Single-residue variants of a minibinder against a Budvicia aquatica lysozyme inhibitor domain protein

The target is a C-type lysozyme inhibitor domain-containing protein from Budvicia aquatica. Its site consists of a strand surface that mixes nonpolar and charged side chains, together with neighbouring loops and the C-terminal tail.

Target sequence: MKKILLGFMLCFLSPFVGANDKVIFECVLKAHNEKITLTRNDQVIYVSYSTPEEAKMEEGGRYISLVLGSDLIQQAILGNTSQGFSMYTLKFQSDEMATPHYIDYEWNEGKYSASYYAMNEKADRVNSSDCLPQTIKADGILLSSGIDGVPEMQ

Starting minibinder, 69 residues: MSVAETLHERGLEVVESASKKNGISEETANIFLDGATEAFEEADGSNKAFTEAANKVLSAFFDKVAAQQ

Predicted complex (target, then binder):
Amino acid sequence: MKKILLGFMLCFLSPFVGANDKVIFECVLKAHNEKITLTRNDQVIYVSYSTPEEAKMEEGGRYISLVLGSDLIQQAILGNTSQGFSMYTLKFQSDEMATPHYIDYEWNEGKYSASYYAMNEKADRVNSSDCLPQTIKADGILLSSGIDGVPEMQ
Amino acid sequence: MSVAETLHERGLEVVESASKKNGISEETANIFLDGATEAFEEADGSNKAFTEAANKVLSAFFDKVAAQQ
């Protein structure tokens, strides 16, 4: 079933195609093998989500956008990779999200790990999942200085 | 649970694990564990205050580890 509707330009209206966007962080979550991808275009940070089934479709998956200076997006770095440990935490929440979500990304003695979770109104962690380690891809700046223009967590 | 709480717990685990792996005595490791906990308590919920103080503790700890290599 490959008919493309005229006037939709479906193949060109996939604004999430990263041809112009640098991938800042990406992994496949163990839960449902869902791929999350963090990208930036100018003043906007995108967080994209797709399952393997959705990834087979040109418009599969979903995303949120976080406008620097307007939306809640904050980061923190603990440690230093040159000394054997560093952990990056990104907190974000768009208007469409009921609670903040978090990406934790870590270097510890030669190994990378990462996880994704949300917190509900009672401050319980929900929907927590680890990344499959072999699928983690991240810009080196995350564990050193973080994403330029994203404020530090207060 | 706050981000500072998460970072504090992970930092304690790292100090403990690295101490055992590198032959750092329990007495010496406890100095850094106590320092990290003091940083967390003094930060009083501020993620920024915690990470600034905790990074000094971790840097000193890993300098100790490197000196024993």
């Amino acid at each position: 079933m490959k008919k493309i509707l005229l006037g939709f330009m479906l193949c060109f209206l996939s604004p999430f195609v990263g041809a112009n966007d640098k991938v800042i962080f990406e992994c496949v979550l163990k839960a449902h093998n869902e791929k999350i991808t963090l990208t930036r275009n100018d003043q906007v940070i995108y967080v994209s989500y797709s399952t393997p089934e959705e990834a087979k479709m040109e418009e599969g998956g979903r995303y949120i956008s976080l406008v620097l200076g307007s939306d809640l997006i904050q980061q923190a770095i603990l440690g230093n990779t040159s000394q054997g440990f560093s952990m990056y935490t990104l907190k974000f929440q768009s208007d469409e999200m009921a609670t903040p979500h978090y990406i934790d990304y870590e270097w510890n003695e030669g190994k990378y790990s990462a996880s994704y979770y949300a917190m509900n109104e009672k401050a319980d962690r929900v929907n927590s999942s680890d990344c499959l380690p072999q699928t983690i891809k991240a810009d080196g700046i995350l564990l050193s200085s973080g994403i330029d223009g994203v404020p530090e967590m207060q | 649970m706050s981000v500072a709480e998460t970072l504090h717990e992970r930092g304690l685990e790292v100090v403990e694990s690295a101490s055992k792996k590198n032959g750092i005595s329990e007495e010496t490791a406890n100095i850094f564990l106590d320092g990290a906990t003091e940083a967390f308590e003094e930060a009083d919920g501020s993620n920024k205050a915690f990470t600034e103080a905790a990074n000094k503790v971790l840097s000193a700890f890993f300098d100790k580890v490197a000196a024993q290599q």

The binder meets the site mainly through helices 1 and 3. Each trial makes one replacement in the reference, the best design up to that point. All structures and effects on binding described here are computed predictions rather than measurements.

Trial 1. Lys48→Arg alters a helix 3 residue that rests against Glu152 in the target's tail. Of the reference and the variant, neither is clearly the better predicted binder, and Lys48 stays. Arg48 forms a salt bridge with Glu152, and binder Arg10 gains packing against target Glu106. Both side chains are long and positively charged, so they probably suit this acidic neighbour about equally.

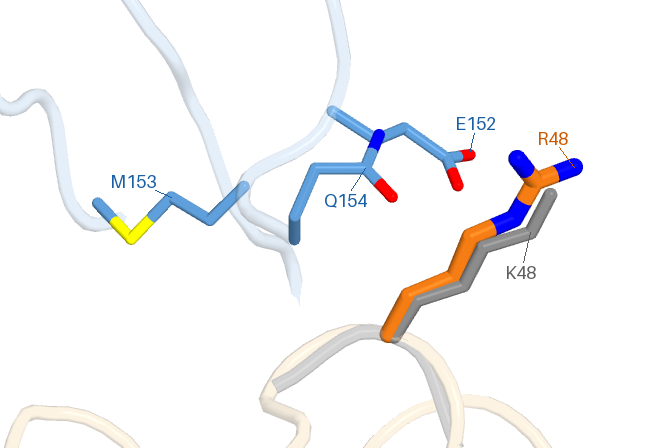
Lys48→Arg, with the old side chain in gray, the new one in orange, and target Glu152, Met153 and Gln154 in blue. Throughout, dashed lines are the polar contacts of just the one model drawn; a bond that most other predictions lack is treated as absent in the text.

Trial 2. Leu58→Trp enlarges a helix 3 side chain that lies on target Leu78 and Phe85. The change seems to hurt predicted binding and is not kept. The variant cannot be placed on the target with confidence, so its contacts are unknown. Tryptophan is also hydrophobic, which suggests that its size or shape fits this patch poorly.

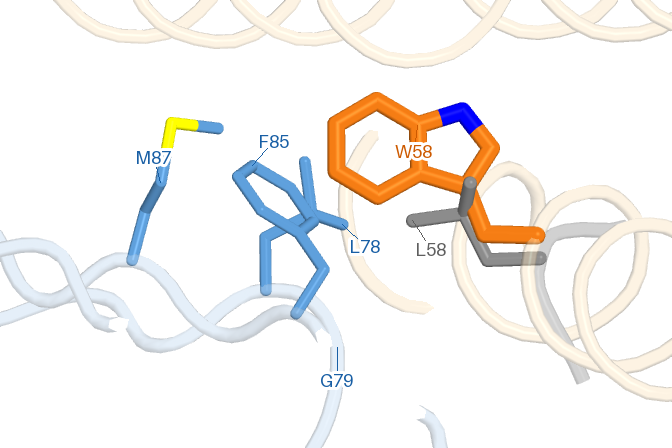
Leu58→Trp with target Leu78, Gly79, Phe85 and Met87.

Trial 3. Asn55→Arg replaces a helix 3 residue that hydrogen-bonds to the backbone of target Ile77 and Gly79 and touches Leu78. With arginine in the binder, predicted affinity falls, and the reference stands. No reliable binding pose emerges. A short amide can both donate and accept hydrogen bonds along a backbone, a pairing that the longer arginine side chain, a donor only, probably cannot reproduce.

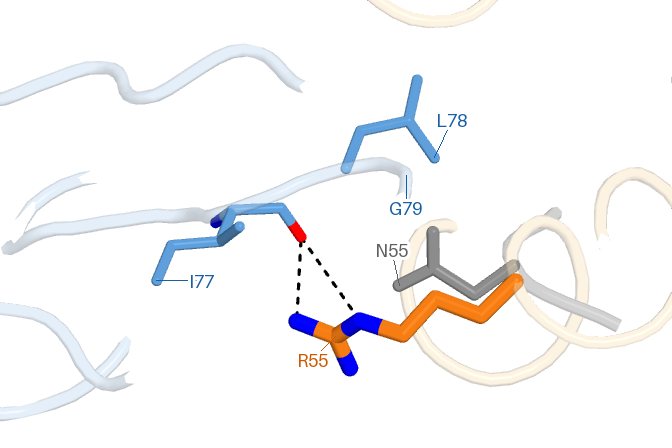
Asn55→Arg beside target Ile77, Leu78 and Gly79.

Trial 4. Arg10→Asn shortens a helix 1 residue that lies across target Phe85 and Met87 and forms a salt bridge with Glu106. The variant is modelled as a compromised binder and is set aside. Its position on the target is uncertain. Asparagine presumably lacks both the reach to cover the nonpolar pair and the charge to complement the glutamate.

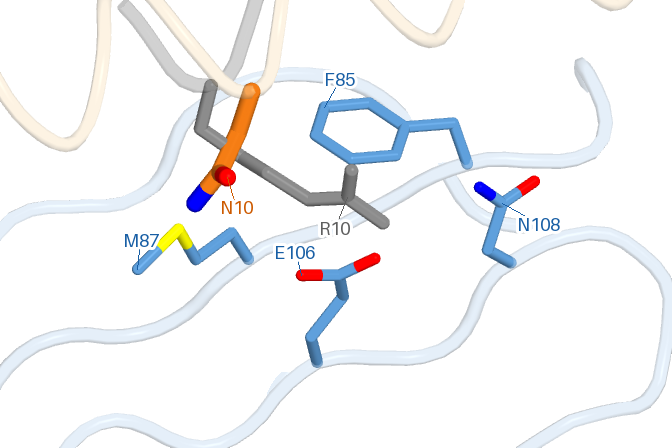
Arg10→Asn with target Phe85, Met87, Glu106 and Asn108.

Trial 5. Ser46→Asn changes the loop residue just before helix 3, which hydrogen-bonds to the backbone of target Gln154. The predicted call is little effect on binding, so Ser46 remains. Asn46 only grazes Gln154, while binder Lys48 gains a main-chain hydrogen bond with target Met153. The new bond may offset the lost one, or the serine's bond may contribute little.

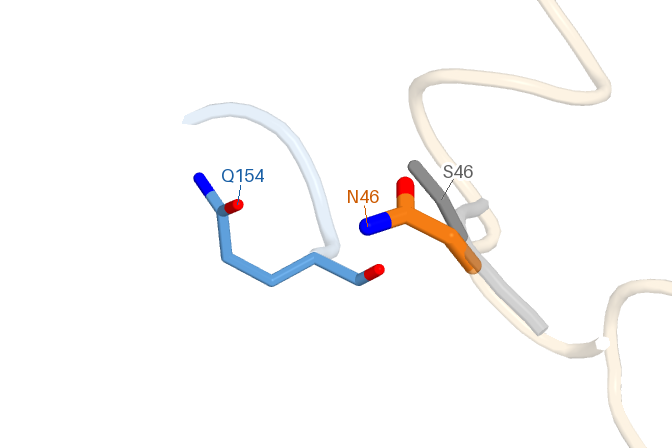
Ser46→Asn next to target Gln154.

Trial 6. Leu7→Tyr places an aromatic ring on helix 1, where leucine touches target Leu78 and Met87. Of the two designs, the variant is by far the better predicted binder, and it becomes the reference. Tyr7 extends the packing to target Ala76 and Thr89, and hydrogen-bonds to the Thr89 side chain and the backbone of Ala76, Met87 and Thr89. Elsewhere, binder Lys48 gains a main-chain bond with target Met153, while binder Arg10 and Phe62 lose their packing on target Met87 and Phe85, respectively. The ring covers more of the strands, although the contacts alone do not establish the cause of the gain.

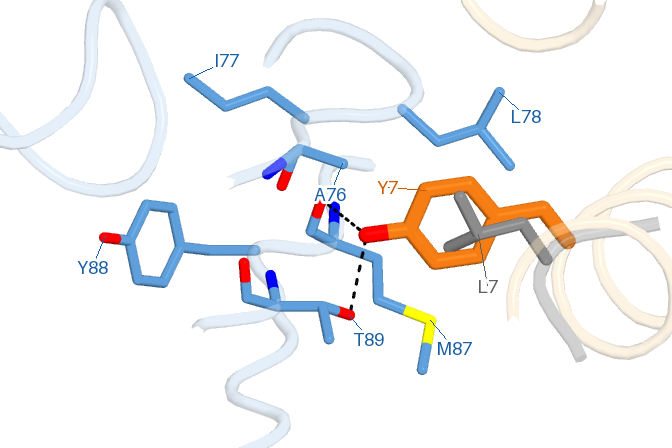
Leu7→Tyr among target Ala76, Leu78, Met87 and Thr89.

Trial 7. Lys48→His replaces a residue that now touches target Glu152 and Gln154 and pairs its backbone with that of Met153. The change appears to weaken modelled binding, and lysine is retained. His48 touches and hydrogen-bonds to Glu152 but loses the other two contacts. Binder Phe62 regains target Phe85, and binder Glu52 no longer sits near the like charge of Glu152, yet these shifts do not compensate. Since arginine is tolerated here, the tail probably prefers a long, positive side chain to a shorter, largely neutral ring.

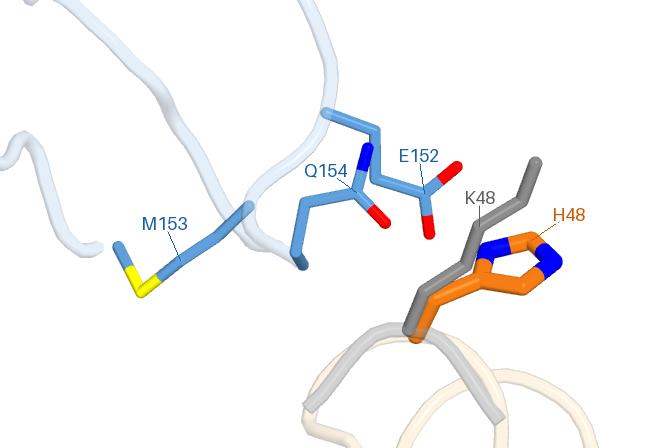
Lys48→His with target Glu152, Met153 and Gln154.

Trial 8. Leu58→Asp introduces a negative charge where the reference leucine rests on target Leu78. With this replacement, predicted affinity falls sharply, and the reference is unchanged. The complex has no dependable pose. Burying a carboxylate against a nonpolar surface is generally costly, and together with the tryptophan result this suggests a need for a medium-sized hydrophobic residue.

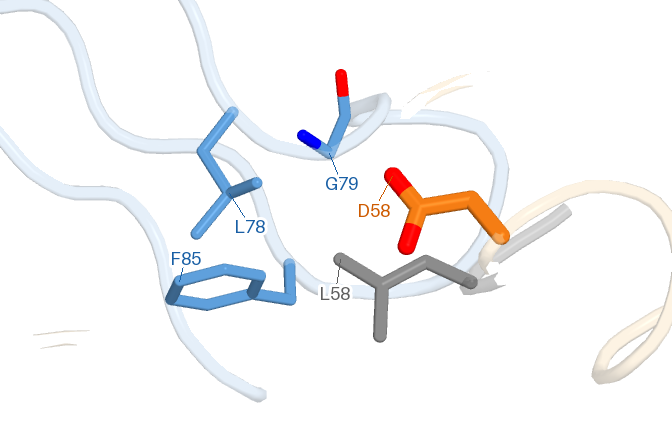
Leu58→Asp, with the variant laid onto the earlier design's pose, near target Leu78, Gly79 and Phe85.

Trial 9. Ser2→Thr adds a methyl group in the binder's N-terminal loop, where serine only brushes target Met119. The variant behaves as an improved binder in the prediction and is carried forward. Thr2 makes only marginal contact with target Met119 and Ala123, so the contacts do not explain the gain. One possibility is that the β-branched residue steadies the loop, where binder Met1 pairs with the backbone of Ala123.

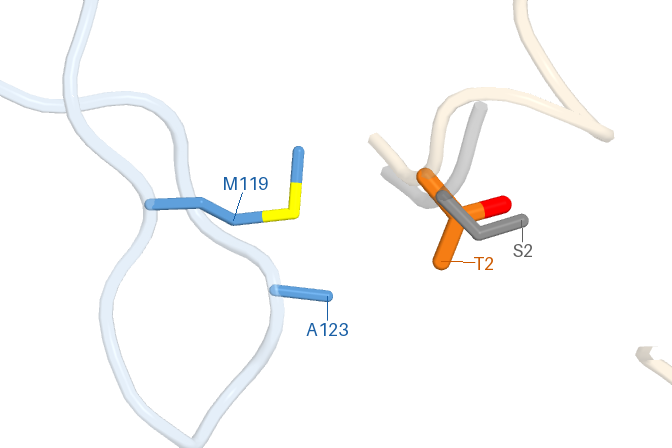
Ser2→Thr near target Met119 and Ala123.

Trial 10. Gly11→Trp adds a large side chain at a helix 1 position that scarcely reaches target Leu78. The prediction is greatly reduced binding, and glycine stays. Despite its size, Trp11 also makes little contact with Leu78. Binder Ser59 gains a hydrogen bond to target Gln83, while binder Lys48 loses its packing on target Gln154. The ring may disturb how the helices sit, but these small contact changes leave the size of the loss unexplained.

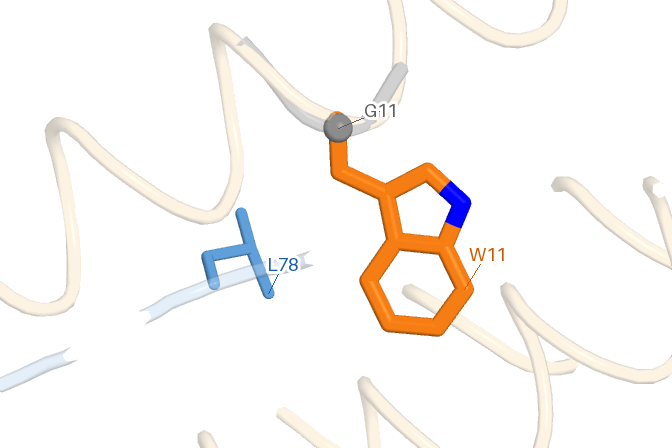
Gly11→Trp beside target Leu78.

Trial 11. Thr6→Tyr replaces a helix 1 residue that hydrogen-bonds to target Arg125. Between reference and variant, the reference is expected to bind far better and is retained. Tyr6 lies against target Met87 and Arg125 without the hydrogen bond. Binder Phe62 gains contact with target Gly84 and Phe85, but at the target's tail, binder Asn47 loses its packing on Met153 and Gln154, and binder Lys48 on Gln154. The bulky ring may therefore both cost a polar contact and tilt the binder away from the tail.

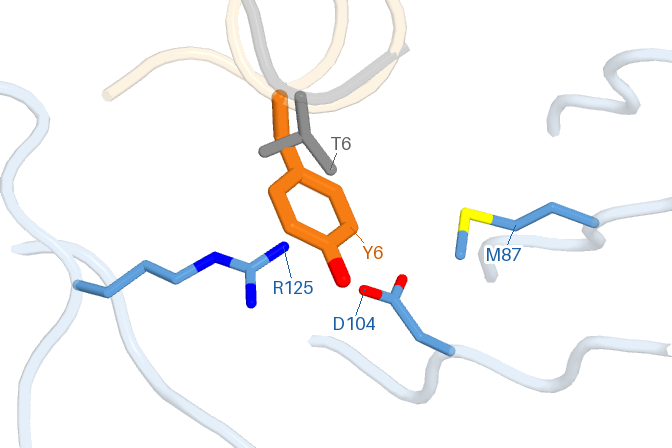
Thr6→Tyr with target Met87, Asp104 and Arg125.

Trial 12. Asn47→Val alters the start of helix 3, where asparagine touches target Met153 and Gln154 and shares a main-chain hydrogen bond with the latter. The change seems to help predicted binding, and the variant becomes the reference. Val47 keeps that bond and the packing on Met153, though not the packing on Gln154. Binder Arg10 gains a hydrogen bond to target Asn108, and binder Phe62 again meets target Phe85. A small nonpolar side chain probably suits the methionine better than an amide does, and the distant gains may also contribute.

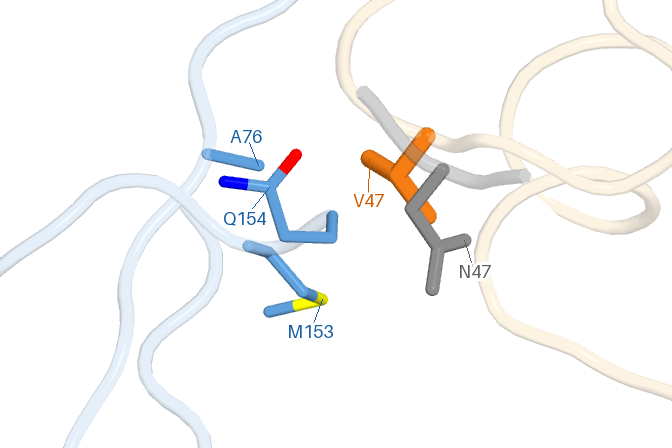
Asn47→Val with target Ala76, Met153 and Gln154.

Trial 13. Tyr7→Phe removes the hydroxyl from a residue that covers target Ala76, Leu78, Met87 and Thr89 and hydrogen-bonds to Ala76 and Thr89. With phenylalanine in place, computed affinity roughly holds, and the reference keeps tyrosine. Phe7 touches the same residues without the hydrogen bonds, which suggests that those bonds add little.

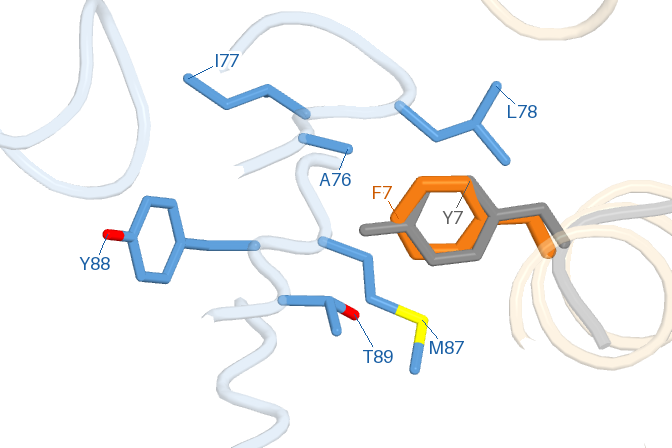
Tyr7→Phe among target Ala76, Leu78, Met87 and Thr89.

Trial 14. Tyr7→Ser removes the whole ring from the same strand patch. The variant is modelled as about equivalent to the reference and is not adopted. Ser7 only skims target Leu78 and Met87, and binder Arg10 loses its bond to target Asn108. The contacts do not account for this tolerance. The rest of the interface, now including Thr2 and Val47, may be enough to hold the binder in place.

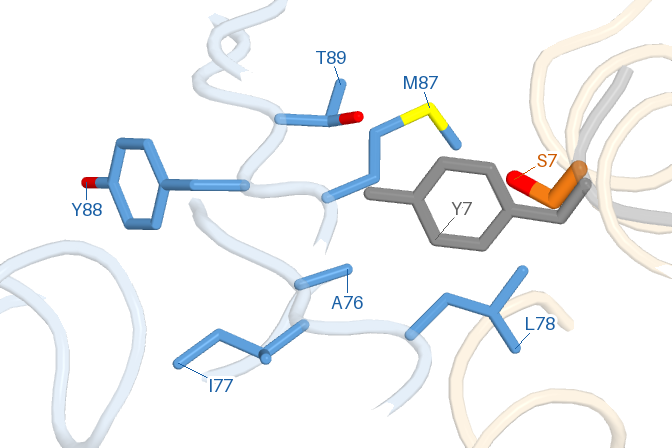
Tyr7→Ser with target Ala76, Leu78, Met87 and Thr89.

Trial 15. Arg10→Asn is repeated in the current reference, where arginine rests on target Phe85, forms a salt bridge with Glu106 and hydrogen-bonds to Asn108. The predicted call is reduced binding, so Arg10 stays. Asn10 makes neither polar contact and hardly reaches target Phe85 and Met87, while binder Phe62 also loses Phe85. The agreement with trial 4 supports the inference that length, positive charge or both matter here.

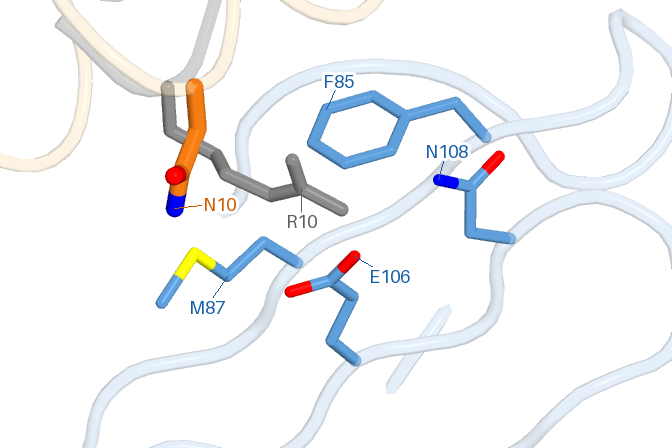
Arg10→Asn beside target Phe85, Met87, Glu106 and Asn108.

Trial 16. Tyr7→Met puts a flexible nonpolar chain in place of the ring on target Ala76, Leu78, Met87 and Thr89. Neither design is predicted to bind clearly better, and the reference stands. Met7 touches only Ala76 and Leu78 and makes no hydrogen bonds. Along with the phenylalanine and serine results, this suggests that the current design depends little on tyrosine's particular contacts. Its large earlier advantage over leucine remains unexplained.

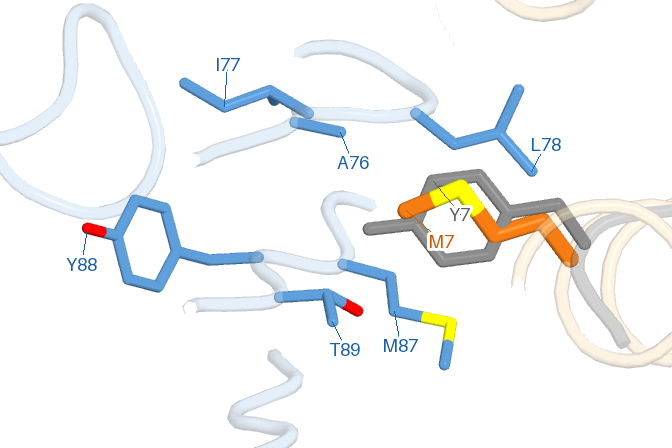
Tyr7→Met among target Ala76, Leu78, Met87 and Thr89.

The best design of the series is the variant from trial 12. It carries Ser2→Thr, Leu7→Tyr and Asn47→Val, and it is predicted to bind far better than the starting design, with a confidently modelled interface.

Final sequence: MTVAETYHERGLEVVESASKKNGISEETANIFLDGATEAFEEADGSVKAFTEAANKVLSAFFDKVAAQQ

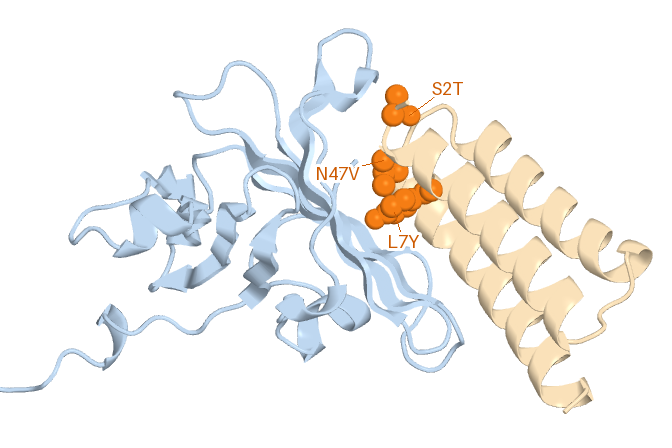
The whole final complex, with the target in pale blue, the binder in pale orange and the side chains that differ from the start as orange spheres.

The predictions favor a binder that covers the target's nonpolar strand surface and meets the polar groups around it. On helix 3, this means a medium-sized hydrophobic Leu58 against target Leu78 and Phe85, and a short amide, Asn55, against the backbone of target Ile77 and Gly79. On helix 1, it means a long, positive Arg10 reaching across target Phe85 to Glu106, and a small polar Thr6 beside target Arg125. Tyrosine is strongly favored over leucine at binder position 7 in the starting design, although phenylalanine, methionine and serine serve about as well as tyrosine in the final one.

At the target's tail, the predictions favor main-chain pairing supported by a small nonpolar binder residue, Val47, on target Met153, and by lysine or arginine at binder position 48 beside target Glu152. Threonine is preferred to serine at binder position 2. The binder replacements to avoid are bulky rings at positions 6, 11 and 58, an acidic residue at 58, arginine at 55, histidine at 48 and the short, neutral asparagine at 10.